Replacements in an antibody Fv modelled against ribosomal protein L38e

The target was the 50S ribosomal protein L38e from Pyrodictium, a component of the large ribosomal subunit. The site comprised strands bearing basic and aliphatic side chains, together with loop and helical residues near the C-terminus.

Target sequence: MPVELKSKDEFVKVLERSTECRVKLGYRRVDTEEGSKRIRVLKVKARTPRYLYTIVFDNVDEGIEFVKSIKDKCKNLVVLDNELQDKI

Starting Fv: VH: QVQLVESGGGVVQPGRSLRLSCAASGFTVISSFMHWVRQAPGKGLEWVAVMRDDDGETDYVDSVKGRFTISRDNSKNTLYLQMNRLRAEDTAVYYCARDAEVKLNDRSYRFPEGMAVWGQGTTVTVSS VL: DIQMTQSPSSLSASVGDRVTITCRASQGIYKSLGWYQQKPGKAPKRLIYAASNLESGVPSRFSGSGSGTEFTLTISSVQPEDFVTYYCLQNNKNRATFGGGTKVEIK

Structure prediction before any mutation:
């Protein structure tokens, strides 16, 4: 079951019971006066037996720094976008 | 044993539709990036489409956008390619392929890095 | 889109020769390049991933090198079974791209 977390602290707590983390680039739809547009985001996911927990960063650079700060706590880290590999 | 088996190829007239299937065993299709790749007679390999991980994000080569749809049925562990408005230039052997994650000794992470496992292919012929 | 220029399109060699095939990417792709072998009537088979990593079960006469935009597949001493077609593949962006292929023929 996908579950979005809003807090870095909540995500870190989940890492202890997770079996895998995934990091990817994605998009979030944002409605503007000129119409709908997509902004680039960074998603970090933690797989537990029951749930896939996700935290989404609208600021990709902030997301990259978060991944760096927690990557040693991730079991089986997977980086899904090659663009991110040299940054993590 | 990881295995991919394509089916659903055949001979069809231009403008018609065809749906290809790729049955997977030894892994779950949701856990890997999955690709379709085609090869026209006597020609090179052309990447056609990808379906990504659990988010199911997709992308296509420009020549098939709006006509082809990649999809999956996780309960059947099967990848599909729905091909609409077929043209003669779509004639090819179609392969499905698994983009399995790799780990390098100098990295602390795994990443998808190309098509590790291929099916045998299924032939699509579009002719009048 | 990233264009992959593979050269040569064909070459002739004798058994035991050193064979070199190159791929050039139109943009930097780091090390996100694989080399594939295809025998007639068969599906492609991955030989090398991440530019230089040899797939399990592939003979050590195959090697890959390069990063950024220039990549090379080398066969140090070509064997009778190696006279087939080779492709590079970039998988760095959302849209993967194959090189045009190189047919290695017996002289």
């Amino acid at each position: 079951m996908p579950v979005e977390l809003k807090s870095k602290d909540e995500f870190v707590k989940v890492l202890e019971r997770s079996t895998e983390c995934r990091v990817k680039l994605g998009y979030r739809r944002v409605d503007t006066e000129e119409g709908s547009k997509r902004i680039r985001v960074l998603k970090v996911k933690a797989r537990t037996p029951r749930y896939l927990y996700t935290i989404v960063f609208d600021n990709v650079d902030e997301g990259i720094e978060f991944v760096k700060s927690i990557k040693d706590k991730c079991k089986n880290l997977v980086v899904l976008d090659n663009e991110l590999q040299d940054k993590i | 044993q990881v295995q991919l088996v394509e089916s659903g190829g055949g001979v069809v007239q231009p403008g018609r539709s065809l749906r290809l299937s790729c049955a997977a065993s030894g892994f779950t299709v949701i856990s890997s990036f999955m690709h379709w790749v085609r090869q026209a007679p006597g020609k090179g390999l052309e990447w056609v489409a990808v379906m990504r991980d659990d988010d199911g994000e997709t992308d296509y080569v420009d020549s098939v956008k709006g006509r082809f749809t990649i999809s999956r049925d996780n309960s059947k562990n099967t990848l599909y390619l729905q091909m609409n408005r077929l043209r003669a230039e779509d004639t090819a052997v179609y392969y499905c392929a698994r983009d399995a994650e790799v780990k390098l000794n100098d990295r602390s992470y795994r990443f998808p890095e190309g098509m590790a496992v291929w099916g045998q292919g299924t032939t699509v012929t579009v002719s009048s | 889109d990233i264009q992959m220029t593979q050269s040569p399109s064909s070459l002739s060699a004798s058994v035991g020769d050193r064979v070199t095939i190159t791929c050039r990417a139109s943009q930097g792709i780091y090390k996100s390049l694989g080399w594939y072998q295809q025998k007639p009537g068969k599906a492609p088979k991955r030989l090398i991933y991440a530019a230089s990593n040899l797939e399990s079960g592939v003979p050590s006469r195959f090697s890959g090198s390069g990063s950024g935009t220039e990549f090379t597949l080398t066969i140090s001493s070509v064997q009778p079974e190696d006279f087939v077609t080779y492709y590079c593949l970039q998988n760095n962006k959302n849209r993967a791209t194959f090189g045009g292929g190189t047919k290695v023929e017996i002289k």

All structures and outcomes were computational predictions, and binding was never measured. Numbering is sequential along each chain. Antibody residues are marked heavy-chain or light-chain, and unmarked residues belong to the target.

Step 1. Following heavy-chain Y109V/R110K, predicted affinity decreased relative to the starting design. In CDR-H3, heavy-chain Lys110 kept the arginine's backbone hydrogen bonds to Leu77 and Val79. Heavy-chain Val109 still touched those residues but lacked the tyrosine's packing and hydrogen bond at Gln85, suggesting that its shorter reach was costly.

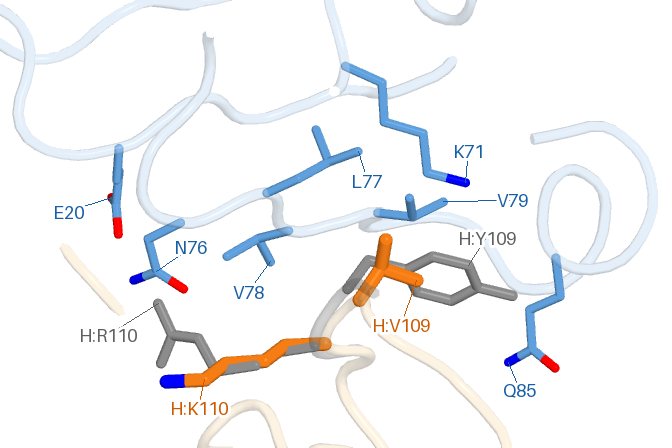
Heavy-chain Y109V/R110K near target Leu77, Val78, Val79 and Gln85, with old side chains gray, new ones orange and target residues blue. These views use one predicted model apiece and draw its polar contacts as dashes; the text follows the consensus of the predictions, so the two can differ.

Step 2. Heavy-chain F111Y with light-chain Y30D was predicted to be strongly unfavorable for binding. Heavy-chain Phe111 had rested against Val79 and Gln85, whereas light-chain Tyr30, in CDR-L1, had no consistent contact. The variant could not be placed reliably, leaving the cause unresolved.

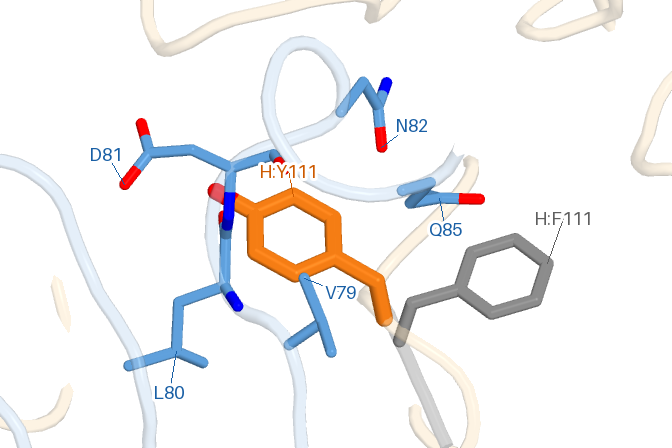
Heavy-chain F111Y, overlaid on the earlier pose, near target Val79 and Gln85.

Step 3. The heavy-chain D53E/R110K variant was predicted to bind more tightly than the starting design. In CDR-H2, heavy-chain Asp53 had paired with Lys24 and Lys45; the longer glutamate instead reached Arg22 and lay against Leu80. Heavy-chain Lys110 preserved the existing backbone bonds. The glutamate's contacts may have outweighed the salt bridges lost by neighboring acids, although neither replacement was tested alone. Both were carried forward.

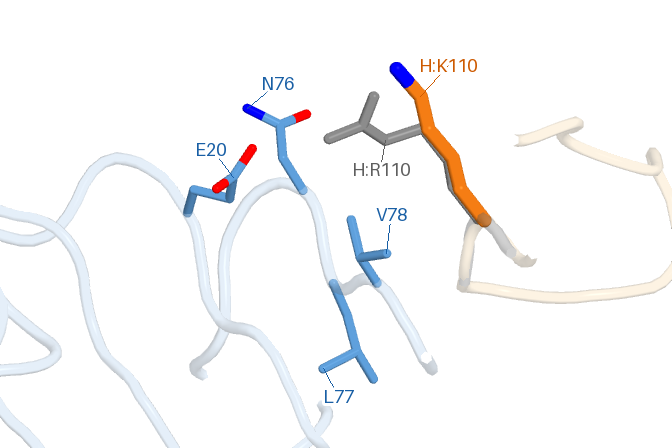
Heavy-chain R110K near target Glu20, Asn76, Leu77 and Val78.

Step 4. Heavy-chain D55S/F111Y lost heavily to the best design so far in predicted binding. At heavy-chain position 55, a salt bridge to Lys24 became a hydrogen bond. Heavy-chain Tyr111 still contacted Gln85, but heavy-chain Arg107 and Tyr109 lost their hydrogen bonds to it. Either disturbance could have contributed.

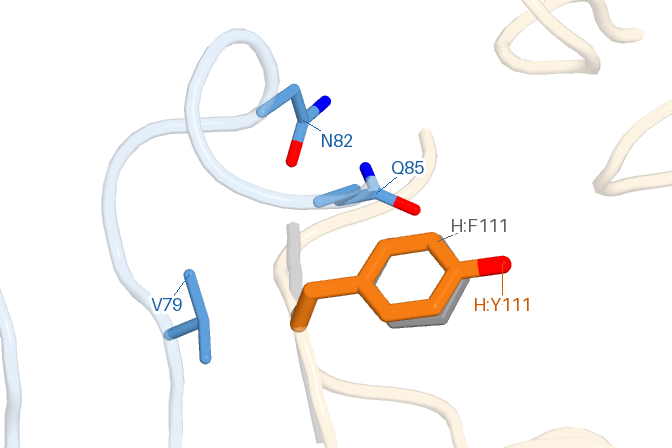
Heavy-chain F111Y near target Val79, Asn82 and Gln85.

Step 5. With heavy-chain S108F/K110L, modelled binding was sharply down. Heavy-chain Ser108 had only grazed Leu77, while heavy-chain Lys110 had paired with the target strand and lain against Val78. No dependable pose emerged to show why the more hydrophobic pair fared poorly.

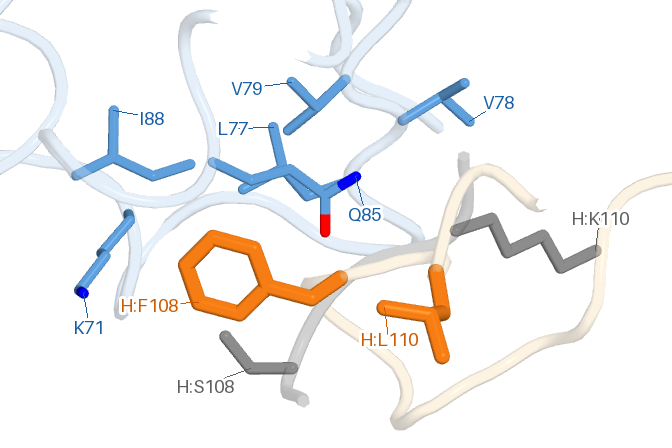
Heavy-chain S108F/K110L, overlaid on the earlier pose, near target Leu77, Val78 and Val79.

Step 6. Following heavy-chain E57R/E101G, predicted affinity decreased greatly. Heavy-chain Glu57 had only brushed Tyr27, but heavy-chain Glu101 had formed a salt bridge with Arg22 and contacted Val78. The new pose was uncertain; removing acids and adding arginine plausibly worked against this basic surface.

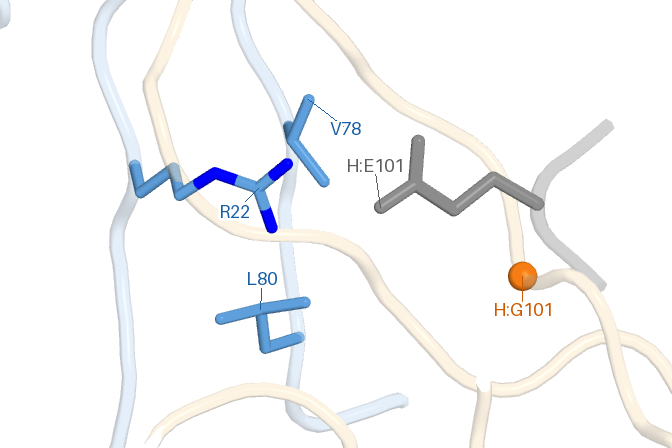
Heavy-chain E101G, overlaid on the earlier pose, near target Arg22, Val78 and Leu80.

Step 7. Heavy-chain Y109E with light-chain S32N was computed to be highly unfavorable for binding. Heavy-chain Tyr109 had covered Leu77, Val79, Gln85 and Ile88, while light-chain Ser32 lightly touched Asn82 and Gln85. A carboxylate would probably suit the tyrosine's largely nonpolar patch poorly, though no reliable pose was available to confirm this.

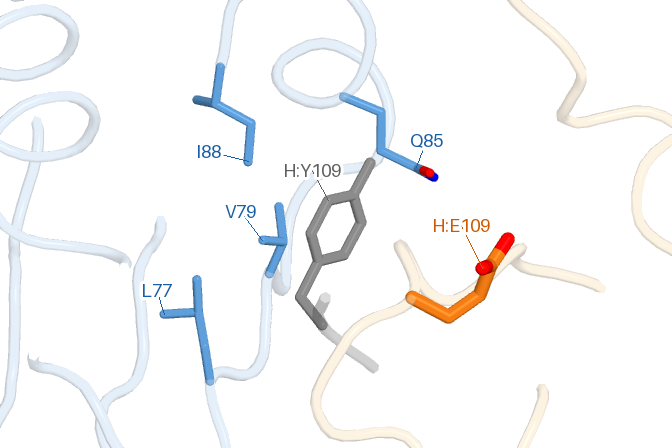
Heavy-chain Y109E, overlaid on the earlier pose, near target Leu77, Val79, Gln85 and Ile88.

Step 8. The heavy-chain Y109V/P112T variant was predicted to bind far less tightly than the best design so far. Of the tyrosine's partners, valine retained only Leu77. Heavy-chain Pro112 had contacted Leu80 and bonded to Asn82 through its backbone; threonine instead hydrogen-bonded to the Leu80 backbone. New polar contacts apparently did not compensate for the lost packing.

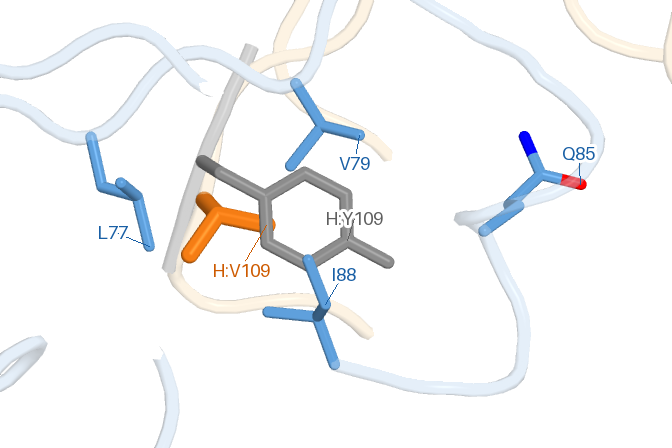
Heavy-chain Y109V near target Leu77, Val79, Gln85 and Ile88.

Step 9. Heavy-chain D55F/R107F lost by a wide margin in predicted binding. Phenylalanine could reproduce neither the salt bridge from heavy-chain Asp55 to Lys24 nor the hydrogen bond from heavy-chain Arg107 to Gln85. These losses were a plausible cause, but the variant's placement remained uncertain.

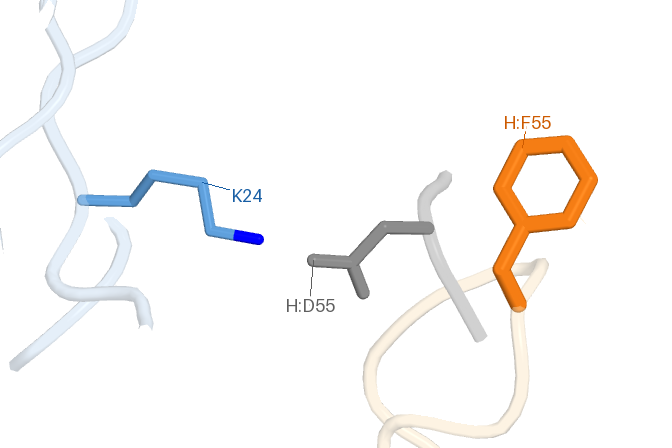
Heavy-chain D55F, overlaid on the earlier pose, near target Lys24.

Step 10. With heavy-chain F111L/E113V, modelled binding was essentially flat. Leucine maintained the phenylalanine's contact with Gln85, and heavy-chain position 113 had no persistent partner before or after. Shifts elsewhere may have balanced out, as when Arg22 exchanged heavy-chain Glu101 for heavy-chain Asp54 in a salt bridge. The replacements were not retained.

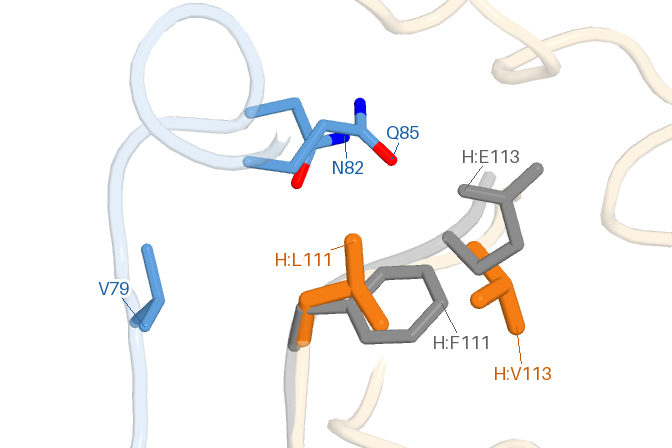
Heavy-chain F111L/E113V with target Val79, Asn82 and Gln85.

Step 11. Following heavy-chain F33I/R52Q, predicted affinity fell steeply. In CDR-H1, heavy-chain Phe33 had packed against Leu80, which isoleucine scarcely reached. Replacing heavy-chain Arg52 removed a positive charge near Lys24 but also a salt bridge to Asp81. The lost contacts seemingly outweighed any relief of repulsion.

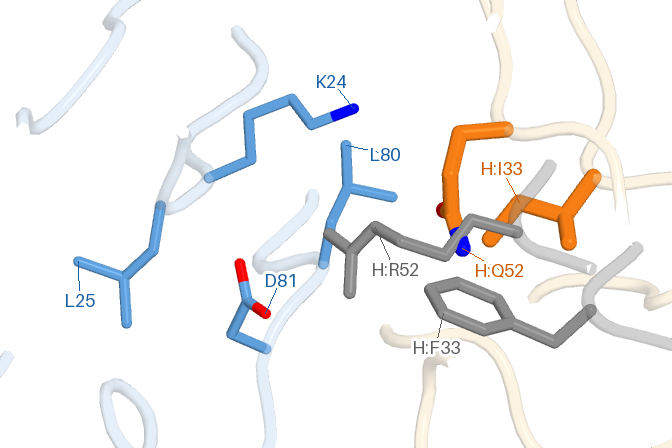
Heavy-chain F33I/R52Q near target Lys24, Leu80 and Asp81.

Step 12. Heavy-chain D55E with light-chain N92Y was predicted to be strongly favorable for binding. Where aspartate had reached only Lys24, heavy-chain Glu55 bridged Lys24, Lys43 and Lys45, and heavy-chain Glu57 regained its salt bridge to Lys24. In CDR-L3, light-chain Tyr92 kept the asparagine's packing and backbone bond with Glu83 and added contact with Asn82. Both the longer acid and the broader ring may have helped. The pair was carried forward in the new best design so far.

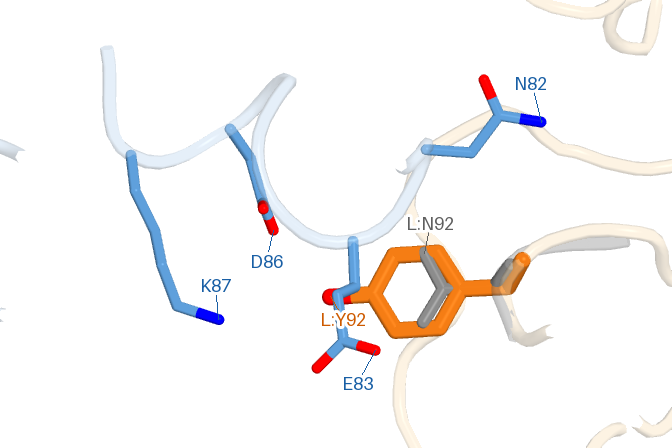
Light-chain N92Y near target Asn82, Glu83, Asp86 and Lys87.

Step 13. The heavy-chain D54E/Y109V variant was predicted to bind less tightly than this new reference. Heavy-chain Glu54 added Lys24 to the aspartate's pairing with Lys45, but heavy-chain Glu55 lost Lys24 and Lys43, suggesting competition between neighboring acids. Heavy-chain Val109 also gave up the tyrosine's contacts with Val79 and Gln85.

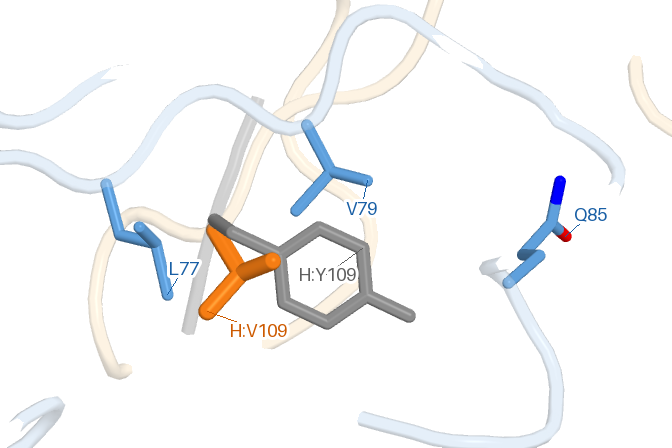
Heavy-chain Y109V near target Leu77, Val79 and Gln85.

Step 14. Heavy-chain D54E with light-chain S32N lost heavily in computed binding. Heavy-chain Glu54 again acquired Lys24 as heavy-chain Glu55 released it, and heavy-chain Glu53 gained lysine partners but left Leu80. Light-chain Asn32 sat more closely against Asn82 than serine had. The rearranged acids may have fitted less well, but the two replacements' effects could not be separated.

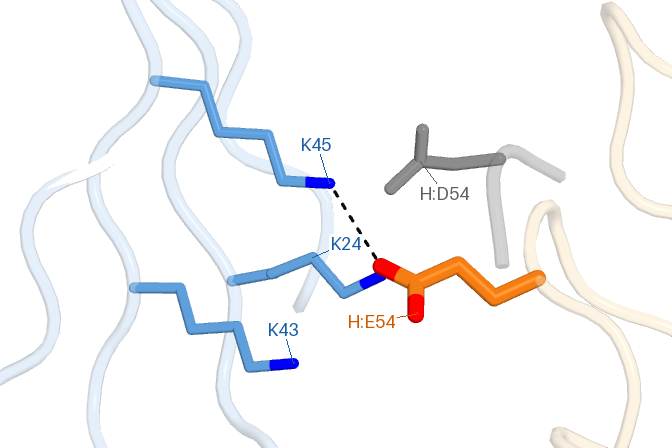
Heavy-chain D54E near target Lys24, Lys43 and Lys45, with the old binder overlaid on the new pose.

Step 15. With heavy-chain R107T/S108R, predicted binding was far down. Heavy-chain Arg108, replacing a marginal serine contact, hydrogen-bonded to the backbones of Lys71, Cys74 and Leu77. However, heavy-chain Thr107 lacked the original bond to Gln85, and heavy-chain Tyr109 disengaged from Val79 and Gln85. The new bonds appeared to come at the expense of more valuable contacts.

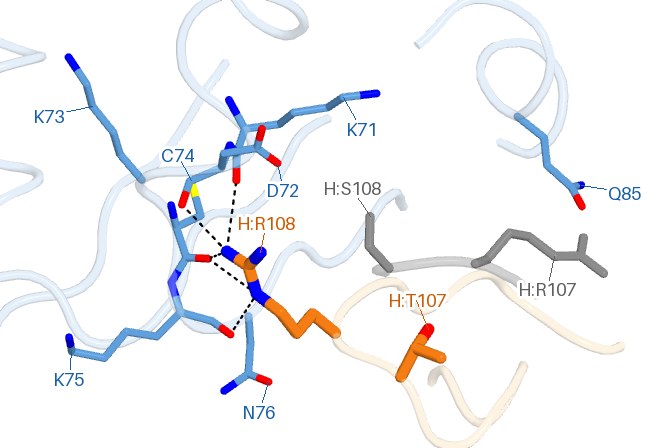
Heavy-chain R107T/S108R near target Lys71, Cys74 and Gln85.

Step 16. Following heavy-chain E57D with light-chain S32N, expected affinity decreased greatly. Heavy-chain Asp57 kept the salt bridge to Lys24, and light-chain Asn32 engaged Asn82 and Gln85 more fully than serine had. Heavy-chain Glu55, however, lost its salt bridges to Lys24, Lys43 and Lys45, a possible indirect cause of the decline.

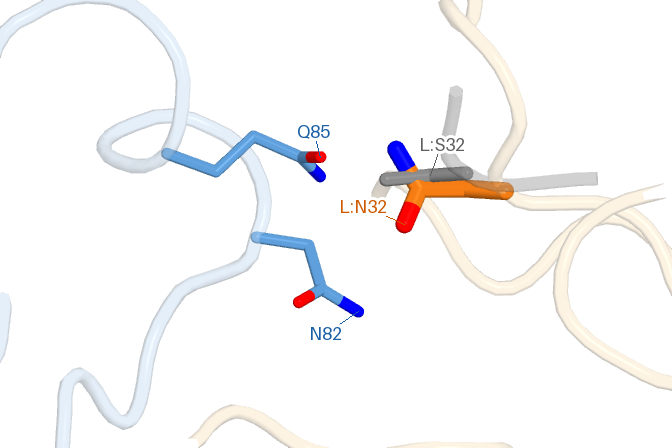
Light-chain S32N near target Asn82 and Gln85.

Step 17. Heavy-chain E53I/S108Y was predicted to be unfavorable for binding. Isoleucine preserved the glutamate's contact with Leu80 but could not pair with Arg22, while tyrosine, like serine, only skimmed Leu77. Salt bridges from heavy-chain Asp54 to Lys45 and heavy-chain Glu101 to Arg22 also disappeared, pointing to poorer charge pairing.

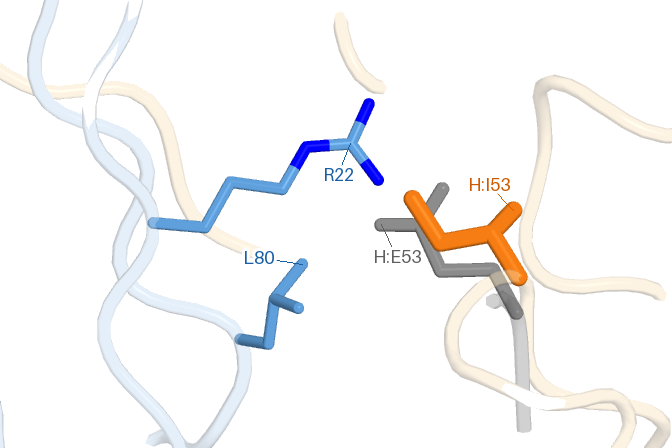
Heavy-chain E53I near target Arg22 and Leu80.

Step 18. The variant combining heavy-chain Y109H and light-chain Y30K was predicted to bind much less tightly than the best design so far. It adopted a different pose. Heavy-chain His109 left Leu77, Val79 and Gln85 for glancing contact with Arg38 and Ile39. Light-chain Tyr30 had rested on Gln85 and Asp86, whereas lysine paired with Asp31 and contacted Thr32 through Gly35. One or both tyrosines may therefore have helped hold the original orientation.

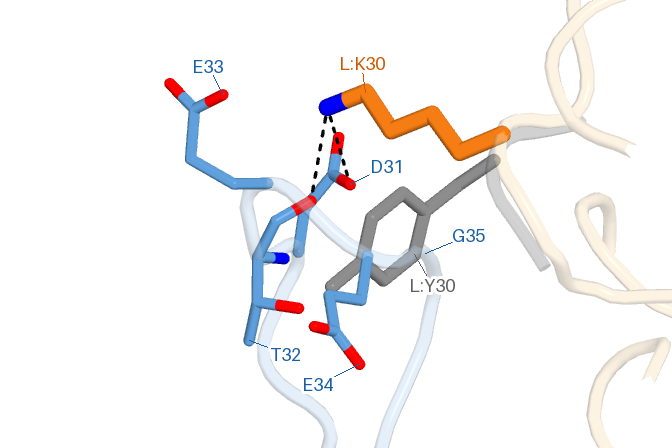
Light-chain Y30K near target Asp31 through Gly35, with the old binder overlaid on the new pose.

The best design overall came from step 12 and carried heavy-chain D53E/D55E/R110K and light-chain N92Y. Its predicted binding was far better than that of the starting design, and its interface was modelled with confidence.

Final Fv: VH: QVQLVESGGGVVQPGRSLRLSCAASGFTVISSFMHWVRQAPGKGLEWVAVMREDEGETDYVDSVKGRFTISRDNSKNTLYLQMNRLRAEDTAVYYCARDAEVKLNDRSYKFPEGMAVWGQGTTVTVSS VL: DIQMTQSPSSLSASVGDRVTITCRASQGIYKSLGWYQQKPGKAPKRLIYAASNLESGVPSRFSGSGSGTEFTLTISSVQPEDFVTYYCLQNYKNRATFGGGTKVEIK

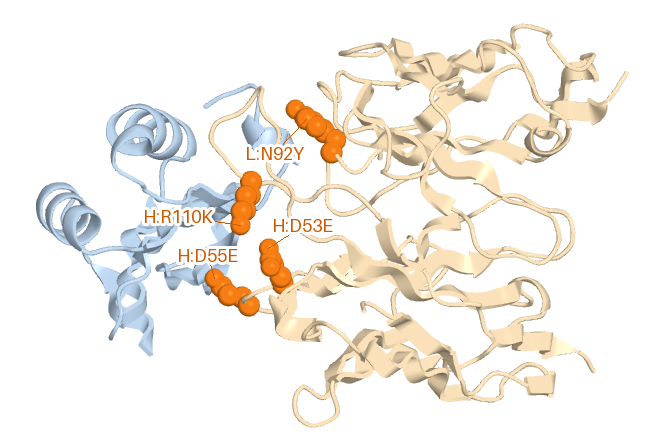
The final complex, with the target pale blue, the binder pale orange and side chains that differ from the start as orange spheres.

Against the target's Arg22, Lys24, Lys43 and Lys45, the predictions favored acids of particular lengths: glutamate at heavy-chain positions 53, 55, 57 and 101, and aspartate at heavy-chain position 54. Heavy-chain Phe33 and Pro112 supplied nonpolar surface for Leu80, and heavy-chain Arg52 a positive partner for Asp81.

Along the Leu77 to Val79 strand, they favored backbone pairing through heavy-chain position 110, where lysine and arginine made the same contacts, and a tyrosine at heavy-chain position 109 extending to Gln85. The stretch from Asn82 to Asp86 was best matched by a hydrogen-bonding heavy-chain Arg107, aromatic light-chain Tyr30 and Tyr92, and a nonpolar residue at heavy-chain position 111, either phenylalanine or leucine.

The predictions disfavored variants that removed the interface acids, replaced heavy-chain Tyr109, or introduced heavy-chain Glu54, heavy-chain Tyr111 or light-chain Asn32, even when new contacts formed. Because replacements were always made in pairs, these preferences for individual positions remained inferences.